Client: The target is the PRC barrel domain of ribosome maturation factor RimM from Neisseria gonorrhoeae: EDEYYWADLVGMTVVNKDDTVLGKVSNLMETGANDVLMIDGEHGQILIPFVSQYIETVDTGSKTITADWGLDY

The starting antibody Fv, numbered sequentially along each chain, is: VH: QVQLQESGPGLVKPSETLSLTCTVSGSISKEDRWHWVRQPPGKGLEGLGVIFGGDIAFYNSALMSRVTISKDNSKSQVSLKMSSLTAADTAVYYCARTYGYRGMDVWGQGTTVTVSS VL: DIQMTQSPSSLSASLGDRVTISCSASQGINRYLNWYQQKPDGTVKLLIYYTSKLQSGVPSRFSGSGSGTDYTLTISSLQPEDIATYYCQQSLSPPLTFGGGTKLEIK

The predicted pose of the binder on its target:
Amino acid sequence: EDEYYWADLVGMTVVNKDDTVLGKVSNLMETGANDVLMIDGEHGQILIPFVSQYIETVDTGSKTITADWGLDY
Amino acid sequence: QVQLQESGPGLVKPSETLSLTCTVSGSISKEDRWHWVRQPPGKGLEGLGVIFGGDIAFYNSALMSRVTISKDNSKSQVSLKMSSLTAADTAVYYCARTYGYRGMDVWGQGTTVTVSS
Amino acid sequence: DIQMTQSPSSLSASLGDRVTISCSASQGINRYLNWYQQKPDGTVKLLIYYTSKLQSGVPSRFSGSGSGTDYTLTISSLQPEDIATYYCQQSLSPPLTFGGGTKLEIK
Repeated sequence: EDEYYWADLVGMTVVNKDDTVLGKVSNLMETGANDVLMIDGEHGQILIPFVSQYIETVDTGSKTITADWGLDY
Repeated sequence: QVQLQESGPGLVKPSETLSLTCTVSGSISKEDRWHWVRQPPGKGLEGLGVIFGGDIAFYNSALMSRVTISKDNSKSQVSLKMSSLTAADTAVYYCARTYGYRGMDVWGQGTTVTVSS
Repeated sequence: DIQMTQSPSSLSASLGDRVTISCSASQGINRYLNWYQQKPDGTVKLLIYYTSKLQSGVPSRFSGSGSGTDYTLTISSLQPEDIATYYCQQSLSPPLTFGGGTKLEIK
């Protein structure tokens, strides 16, 4: 993962690998080395660690984060 | 389908370190988050902390100097260590799971820990 | 940490009664509020998440509402199996904090 400033991530749209919109980044929980994205979604908050295990791409041009994150409807 | 079972010592001496294990059975997802929650006798529920994938953990601020939560995916286990025990740490200890945007939707049965000299 | 205050701390009601339990947060929690039921044997289960969404398997007599700092759990018609202690919990940010609990008894 490339390093990103916190302010650059807030407001980005998060989608999963199936192009389903998970929500928008509202805030981060900082741990120093690794942060957790706080995502406001239609059905509630989703918390995704900002690490390569979960984060596929971060496209600052389109303001889109693609996450490897399954939904259980 | 997911089941949680806490295990560890029932009686521990003051100043020692508590070690508890939560064994997870059934379907496990990388989206799962694992919590430890305790309940002192006659009192309410108190969250101790949560561990995410990537071994990222957040702790109750009053206890964070004494609490460590870890997990071992190969054994399907989540562990709690709490140092410098006092009688105030006597409680039932629960592990619990959060999936996605839901609350703690799966709970263990709890294990009683008594801290006594 | 966000403090959660529940009222009442205990409640006695008759079968069939409508029961209302209140939960107040020390700051706005944007509807990130869950409700849990703890049976007398210590078993805990999730009832409601995100203020008003029923967990799978929870009877429809349970409902939740609220916004900002103030939230409510309602049981529309009290049943014998509803004897329990009820906890609210904010899920806006860790550490996740619980209310002090409301013990519900049947008179």

Consultant: All structures and binding effects discussed here are computed, and none is measured.

Client: What does heavy-chain Y101L, in CDR-H3, do?

Consultant: The modelled interaction gets much weaker. Y101 lies against target H43 and G44 and hydrogen-bonds to the backbone of D72. Leucine has neither the ring nor the hydroxyl, which may explain why no reliable pose emerges. The starting design remains the reference, meaning the best so far.

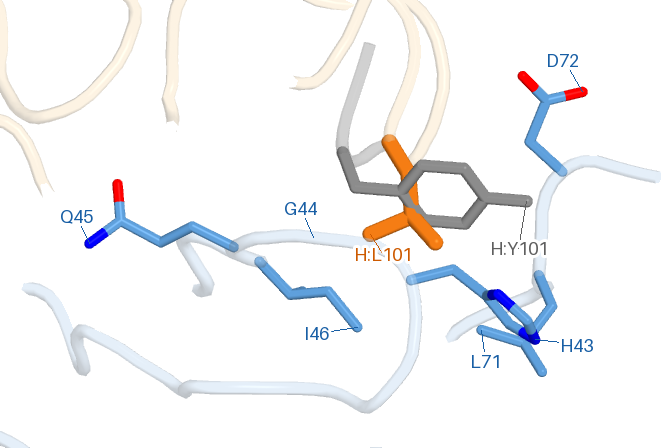
Heavy-chain Y101L near target H43, G44 and D72, with the old side chain gray, the new one orange and target residues blue. The close-ups each come from a single predicted structure, whose polar contacts are dashed; the discussion ignores those that don't recur across predictions.

Client: And heavy-chain R102H, next door?

Consultant: The predicted effect is neutral, so R102 stays. Arginine forms a salt bridge with target D72, while the shorter, mostly uncharged histidine makes no lasting contact. That bridge appears dispensable.

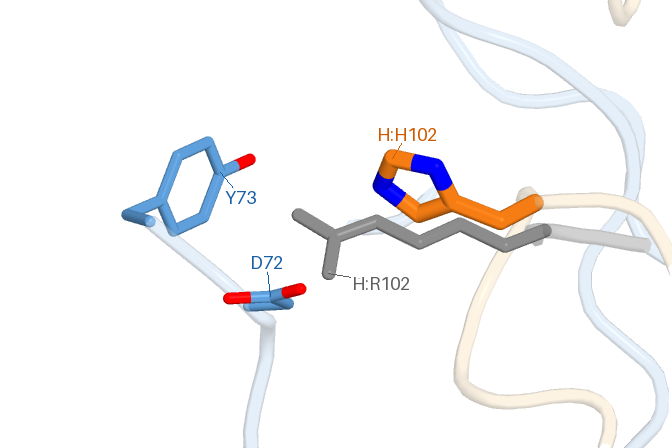
Heavy-chain R102H with target D72 and Y73.

Client: What about light-chain Y50R in CDR-L2?

Consultant: It weakens the modelled interaction and is dropped. Y50 rests on target H43 and G44, whereas the arginine variant cannot be placed with confidence. A flat ring probably covers this turn better than a flexible, charged chain.

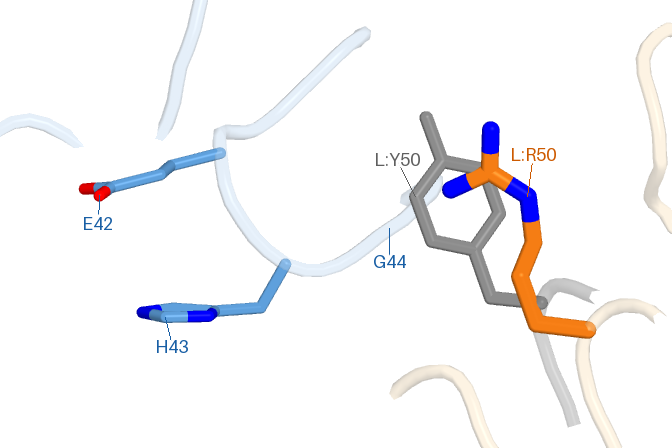
Light-chain Y50R with target E42, H43 and G44.

Client: How does heavy-chain Y99R fare in CDR-H3?

Consultant: The predicted effect is positive, and this becomes the reference. Tyrosine leans on target D72, while arginine only grazes D72 and Y73. Those contacts don't explain the gain, though a positive charge may suit this acidic end of the target.

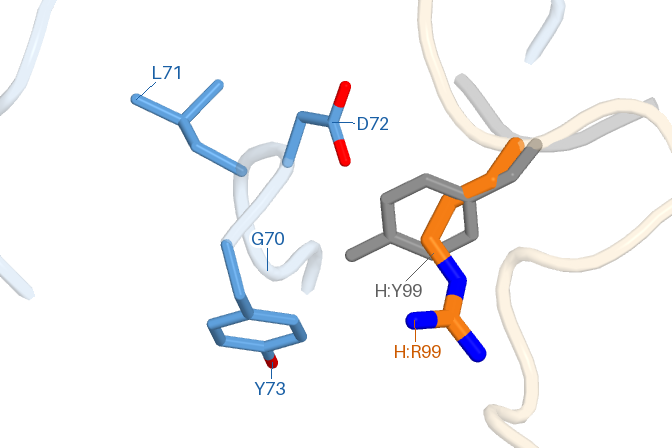
Heavy-chain Y99R with target D72 and Y73.

Client: What happens with heavy-chain K30Y in CDR-H1?

Consultant: The modelled interaction is far weaker, so K30 stays. Lysine sits against target Y54 and D68, forming a salt bridge with D68 and a hydrogen bond from its own backbone to Y54. Tyrosine cannot supply the charge, and the pose becomes uncertain.

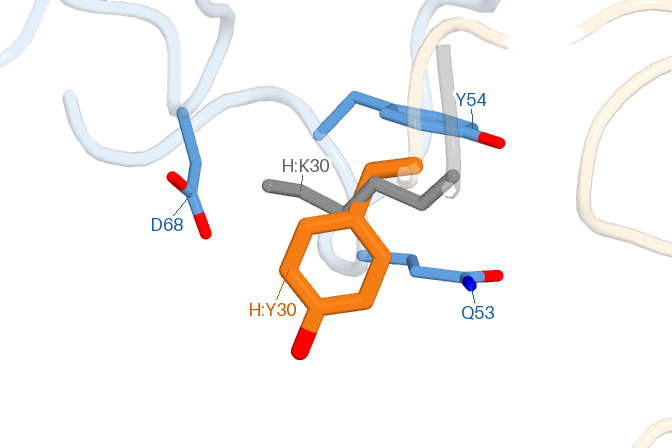
Heavy-chain K30Y with target Y54 and D68.

Client: And heavy-chain G54Y in CDR-H2?

Consultant: The modelled interaction is essentially unchanged, and glycine stays. It only brushes target Q53, whereas the new ring lies against target Q53 and Y54, and heavy-chain Y101 gains contact with target L71. Extra contact need not bring a predicted gain.

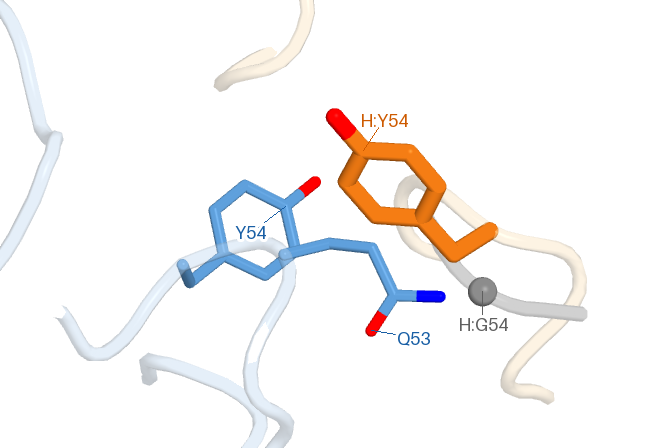
Heavy-chain G54Y with target Q53 and Y54.

Client: What does heavy-chain K30L give?

Consultant: A strongly negative predicted effect, and it is discarded. Leucine also gives no dependable pose in place of lysine's contacts with target Y54 and D68. Both uncharged replacements fare badly, suggesting that the salt bridge matters, although lysine's long, slender shape may count too.

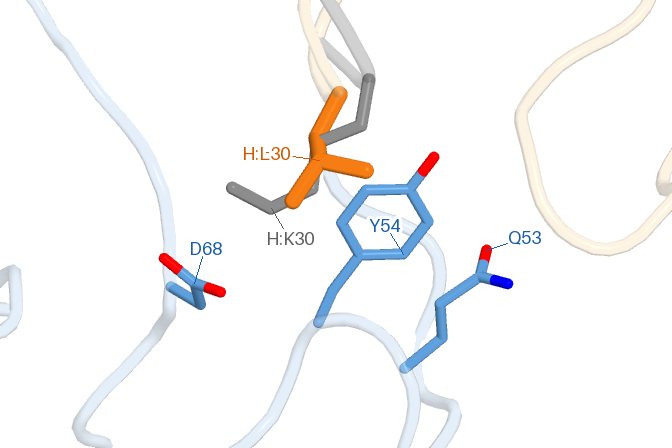
Heavy-chain K30L with target Y54 and D68.

Client: What about heavy-chain G100R in CDR-H3?

Consultant: The predicted effect is negligible, so the reference stands. Glycine skims target Q45, while arginine reaches G70 and L71 and hydrogen-bonds to the G70 backbone. The cost of ordering a long side chain may offset those contacts.

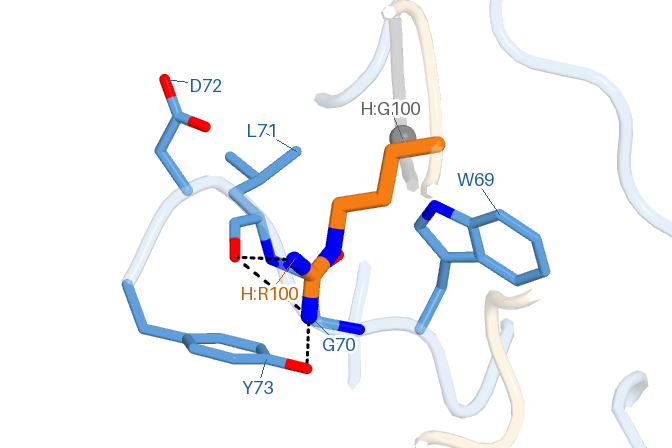
Heavy-chain G100R with target G70 and L71.

Client: How does light-chain Y32F, in CDR-L1, compare?

Consultant: The modelled interaction gets weaker, and Y32 stays. Tyrosine hydrogen-bonds to target D40 and covers G44 and Q45. Phenylalanine touches all three but loses that bond, although heavy-chain K30 gains one to the target D68 backbone. A purely nonpolar ring may sit poorly against the D40 carboxylate.

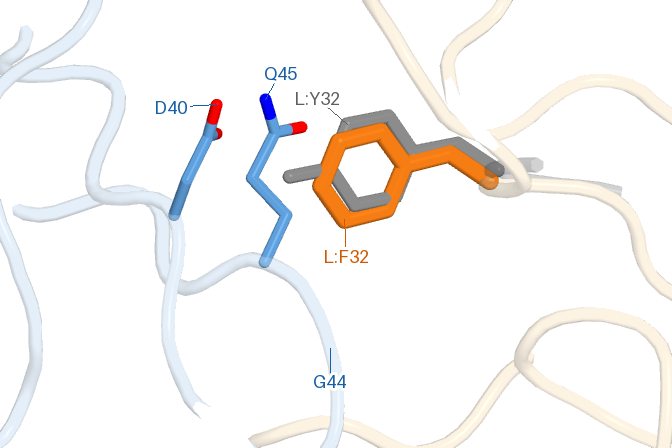
Light-chain Y32F with target D40, G44 and Q45.

Client: And heavy-chain E31Y in CDR-H1?

Consultant: Its predicted effect is negative, so it is left out. Glutamate lies on target W69 and hydrogen-bonds to the G70 backbone. Tyrosine bonds to D68 instead and touches D68, W69 and G70, while the heavy-chain G53 backbone gains a bond to target Y54. However, heavy-chain K30 and R33 lose their packing against target D68 and L47, respectively, so the ring may unsettle its neighbours.

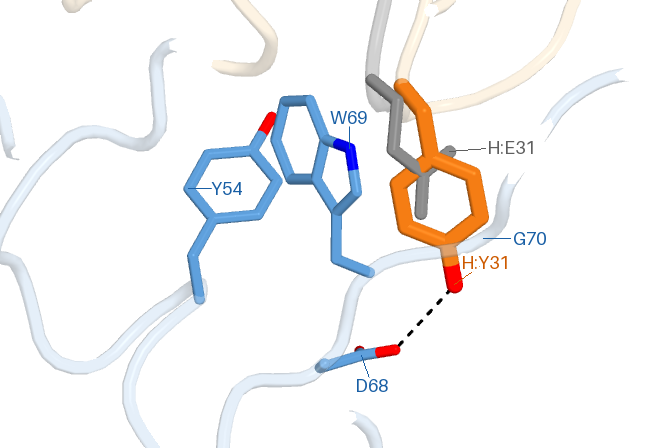
Heavy-chain E31Y with target D68, W69 and G70.

Client: What comes of heavy-chain G53N in CDR-H2?

Consultant: The modelled interaction weakens sharply, and glycine is retained. It makes only glancing contact with target P49, Q53 and Y54, yet asparagine leaves the pose unresolved. The loop may need glycine's small size or backbone freedom.

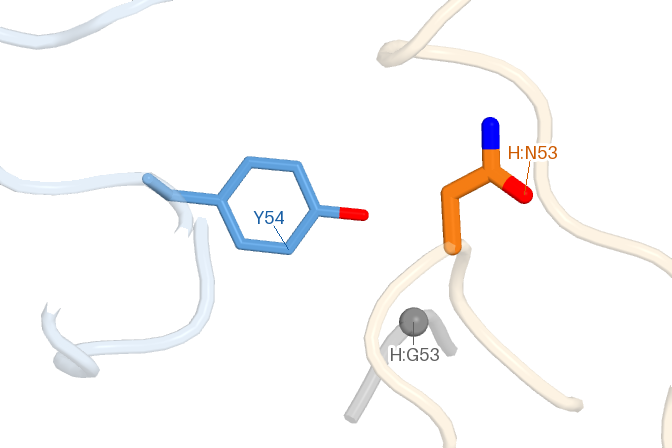
Heavy-chain G53N with target Y54.

Client: What about heavy-chain S29Y in CDR-H1?

Consultant: The modelled interaction gets stronger, making this the new reference. Serine has no consistent target contact, while tyrosine reaches target Y73. Pairing the two aromatic side chains plausibly extends the interface.

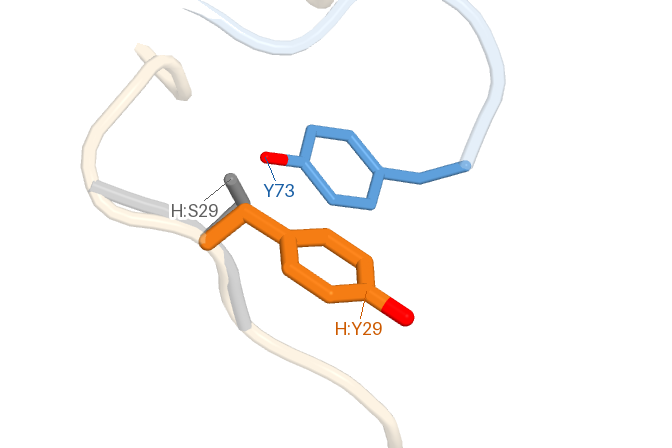
Heavy-chain S29Y with target Y73.

Client: What does heavy-chain R102H do on this reference?

Consultant: Again the predicted effect is neutral, and R102 stays. By now neither arginine nor histidine holds a steady target contact, so the position seems peripheral.

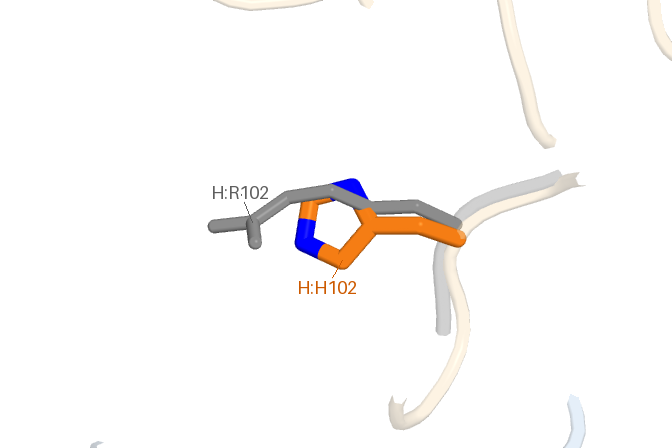
Heavy-chain R102H, with no target residue close enough to be drawn.

Client: And light-chain Y32T?

Consultant: The modelled interaction holds about level, so tyrosine remains. Threonine gives up the bond to target D40 and the contact with G44, scarcely reaching Q45, and heavy-chain R33 loses contact with target L47. The contacts don't explain this tolerance. The D40 bond seems optional here, and phenylalanine's earlier penalty may reflect a nonpolar ring beside a charge.

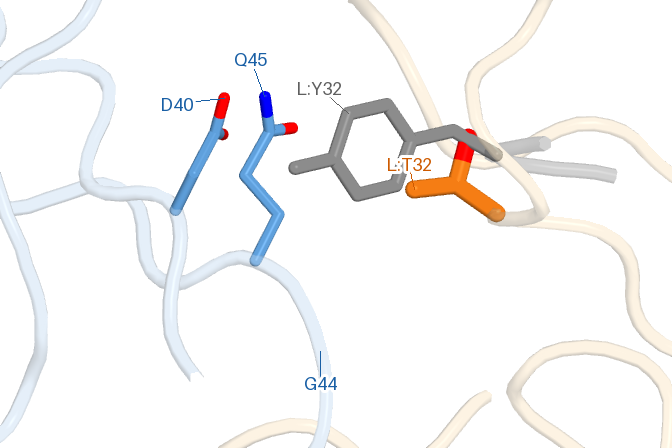
Light-chain Y32T with target D40, G44 and Q45.

Client: How does heavy-chain R33Y, in CDR-H1, turn out?

Consultant: The predicted effect is positive, and it joins the reference. Arginine rests on target L47 alone. Tyrosine contacts both L47 and W69 and hydrogen-bonds to the L47 backbone, so it seems well suited to a hydrophobic patch with an accessible backbone. Heavy-chain E31 also gains contact with target G70, though heavy-chain K30 loses its bond to target Y54 and heavy-chain F58 its contact with target V36.

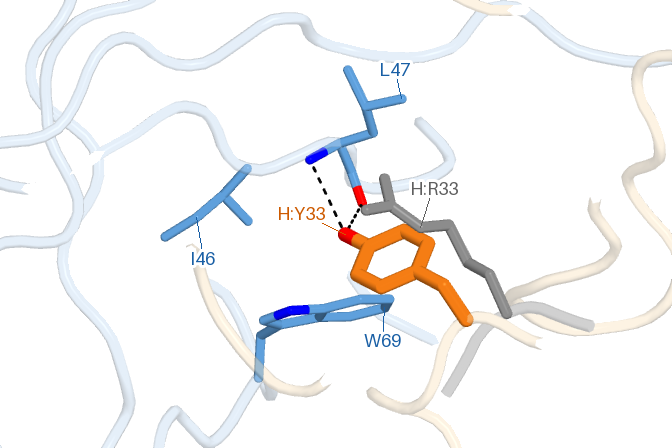
Heavy-chain R33Y with target L47 and W69.

Client: What about heavy-chain F52Y in CDR-H2?

Consultant: The modelled interaction becomes much weaker, so F52 stays. Phenylalanine sits against target V36, L47 and P49, while tyrosine keeps only L47. The hydroxyl probably fits badly in this nonpolar site. Heavy-chain K30 regains its bond to target Y54 and heavy-chain E31 no longer crowds the like-charged target D68, but these changes don't compensate.

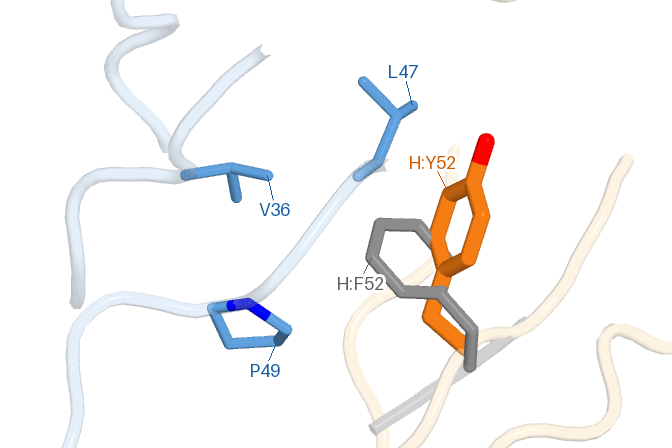
Heavy-chain F52Y with target V36, L47 and P49.

Client: What happens when heavy-chain G54P is combined with light-chain L92G in CDR-L3?

Consultant: Together they strengthen the modelled interaction, and both enter the reference. Heavy-chain G54 hardly meets target Y54, whereas proline lies against target P49 and may stiffen the loop. Light-chain position 92 keeps its backbone hydrogen bond to target Q45. Elsewhere, heavy-chain K30 recovers its bond to target Y54, light-chain Y50 gains contact with target E42, and heavy-chain E31 loses its packing on target G70. Neither substitution can be credited alone.

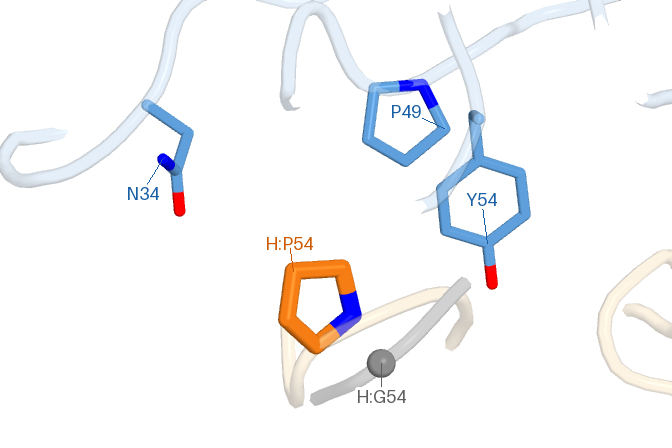
Heavy-chain G54P with target N34, P49 and Y54.

Client: And light-chain G92S?

Consultant: The predicted effect is neutral, so glycine stays. Serine makes the same backbone bond to target Q45, as leucine does, suggesting that this contact depends little on the side chain.

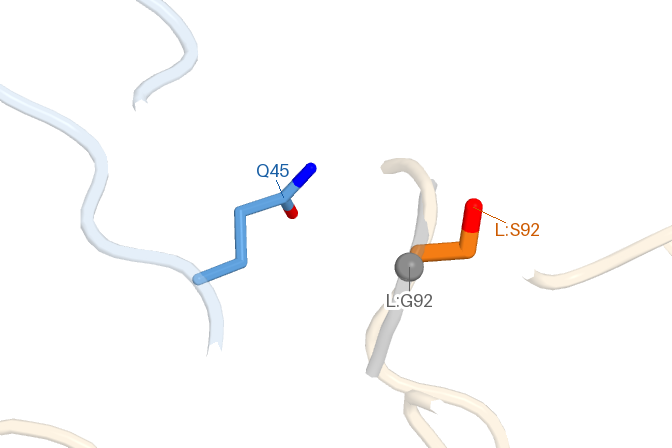
Light-chain G92S with target Q45.

Client: Which design is best overall?

Consultant: The one carrying heavy-chain S29Y, R33Y, G54P and Y99R with light-chain L92G. Its modelled interaction is far stronger than the starting design's, and its interface is confidently predicted: VH: QVQLQESGPGLVKPSETLSLTCTVSGSIYKEDYWHWVRQPPGKGLEGLGVIFGPDIAFYNSALMSRVTISKDNSKSQVSLKMSSLTAADTAVYYCARTRGYRGMDVWGQGTTVTVSS VL: DIQMTQSPSSLSASLGDRVTISCSASQGINRYLNWYQQKPDGTVKLLIYYTSKLQSGVPSRFSGSGSGTDYTLTISSLQPEDIATYYCQQSGSPPLTFGGGTKLEIK

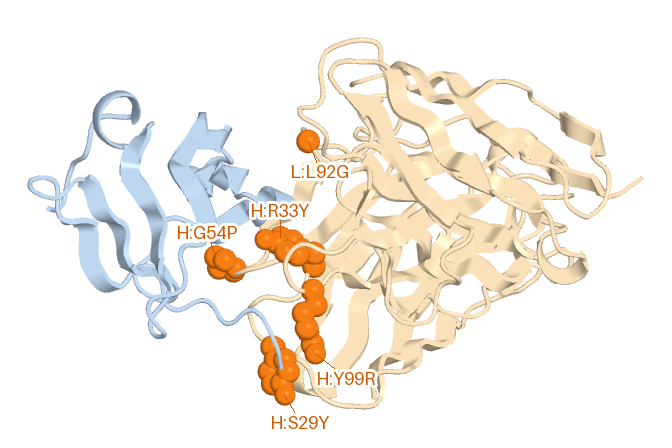
The whole final complex, with the target pale blue, the binder pale orange and side chains that differ from the start as orange spheres.

Client: So what does this target want from a binder?

Consultant: The predictions favor aromatic cover of its hydrophobic strands: heavy-chain F52 on target V36, L47 and P49, and heavy-chain Y33 on target L47 and W69, with its hydroxyl available for hydrogen bonding. Heavy-chain I56 and F58 and light-chain P94 extend the cover toward target M29 and T31, though they are untested.

Around target H43 and G44, they favor tyrosines at heavy-chain 101 and light-chain 50. Near the target's C-terminus, they favor heavy-chain K30 paired with target D68, E31 bonding to target G70 and Y73, and Y29 and R99 against target Y73. Heavy-chain G53 is best kept, and heavy-chain P54 and light-chain G92 are supported as a pair.

They disfavor uncharged replacements at heavy-chain 30, tyrosine at 31 or 52, asparagine at 53 and leucine at 101, along with phenylalanine at light-chain 32 and arginine at light-chain 50. Heavy-chain 100 and 102 tolerate the substitutions tried, and simply adding contacts is no guarantee of a stronger modelled interaction.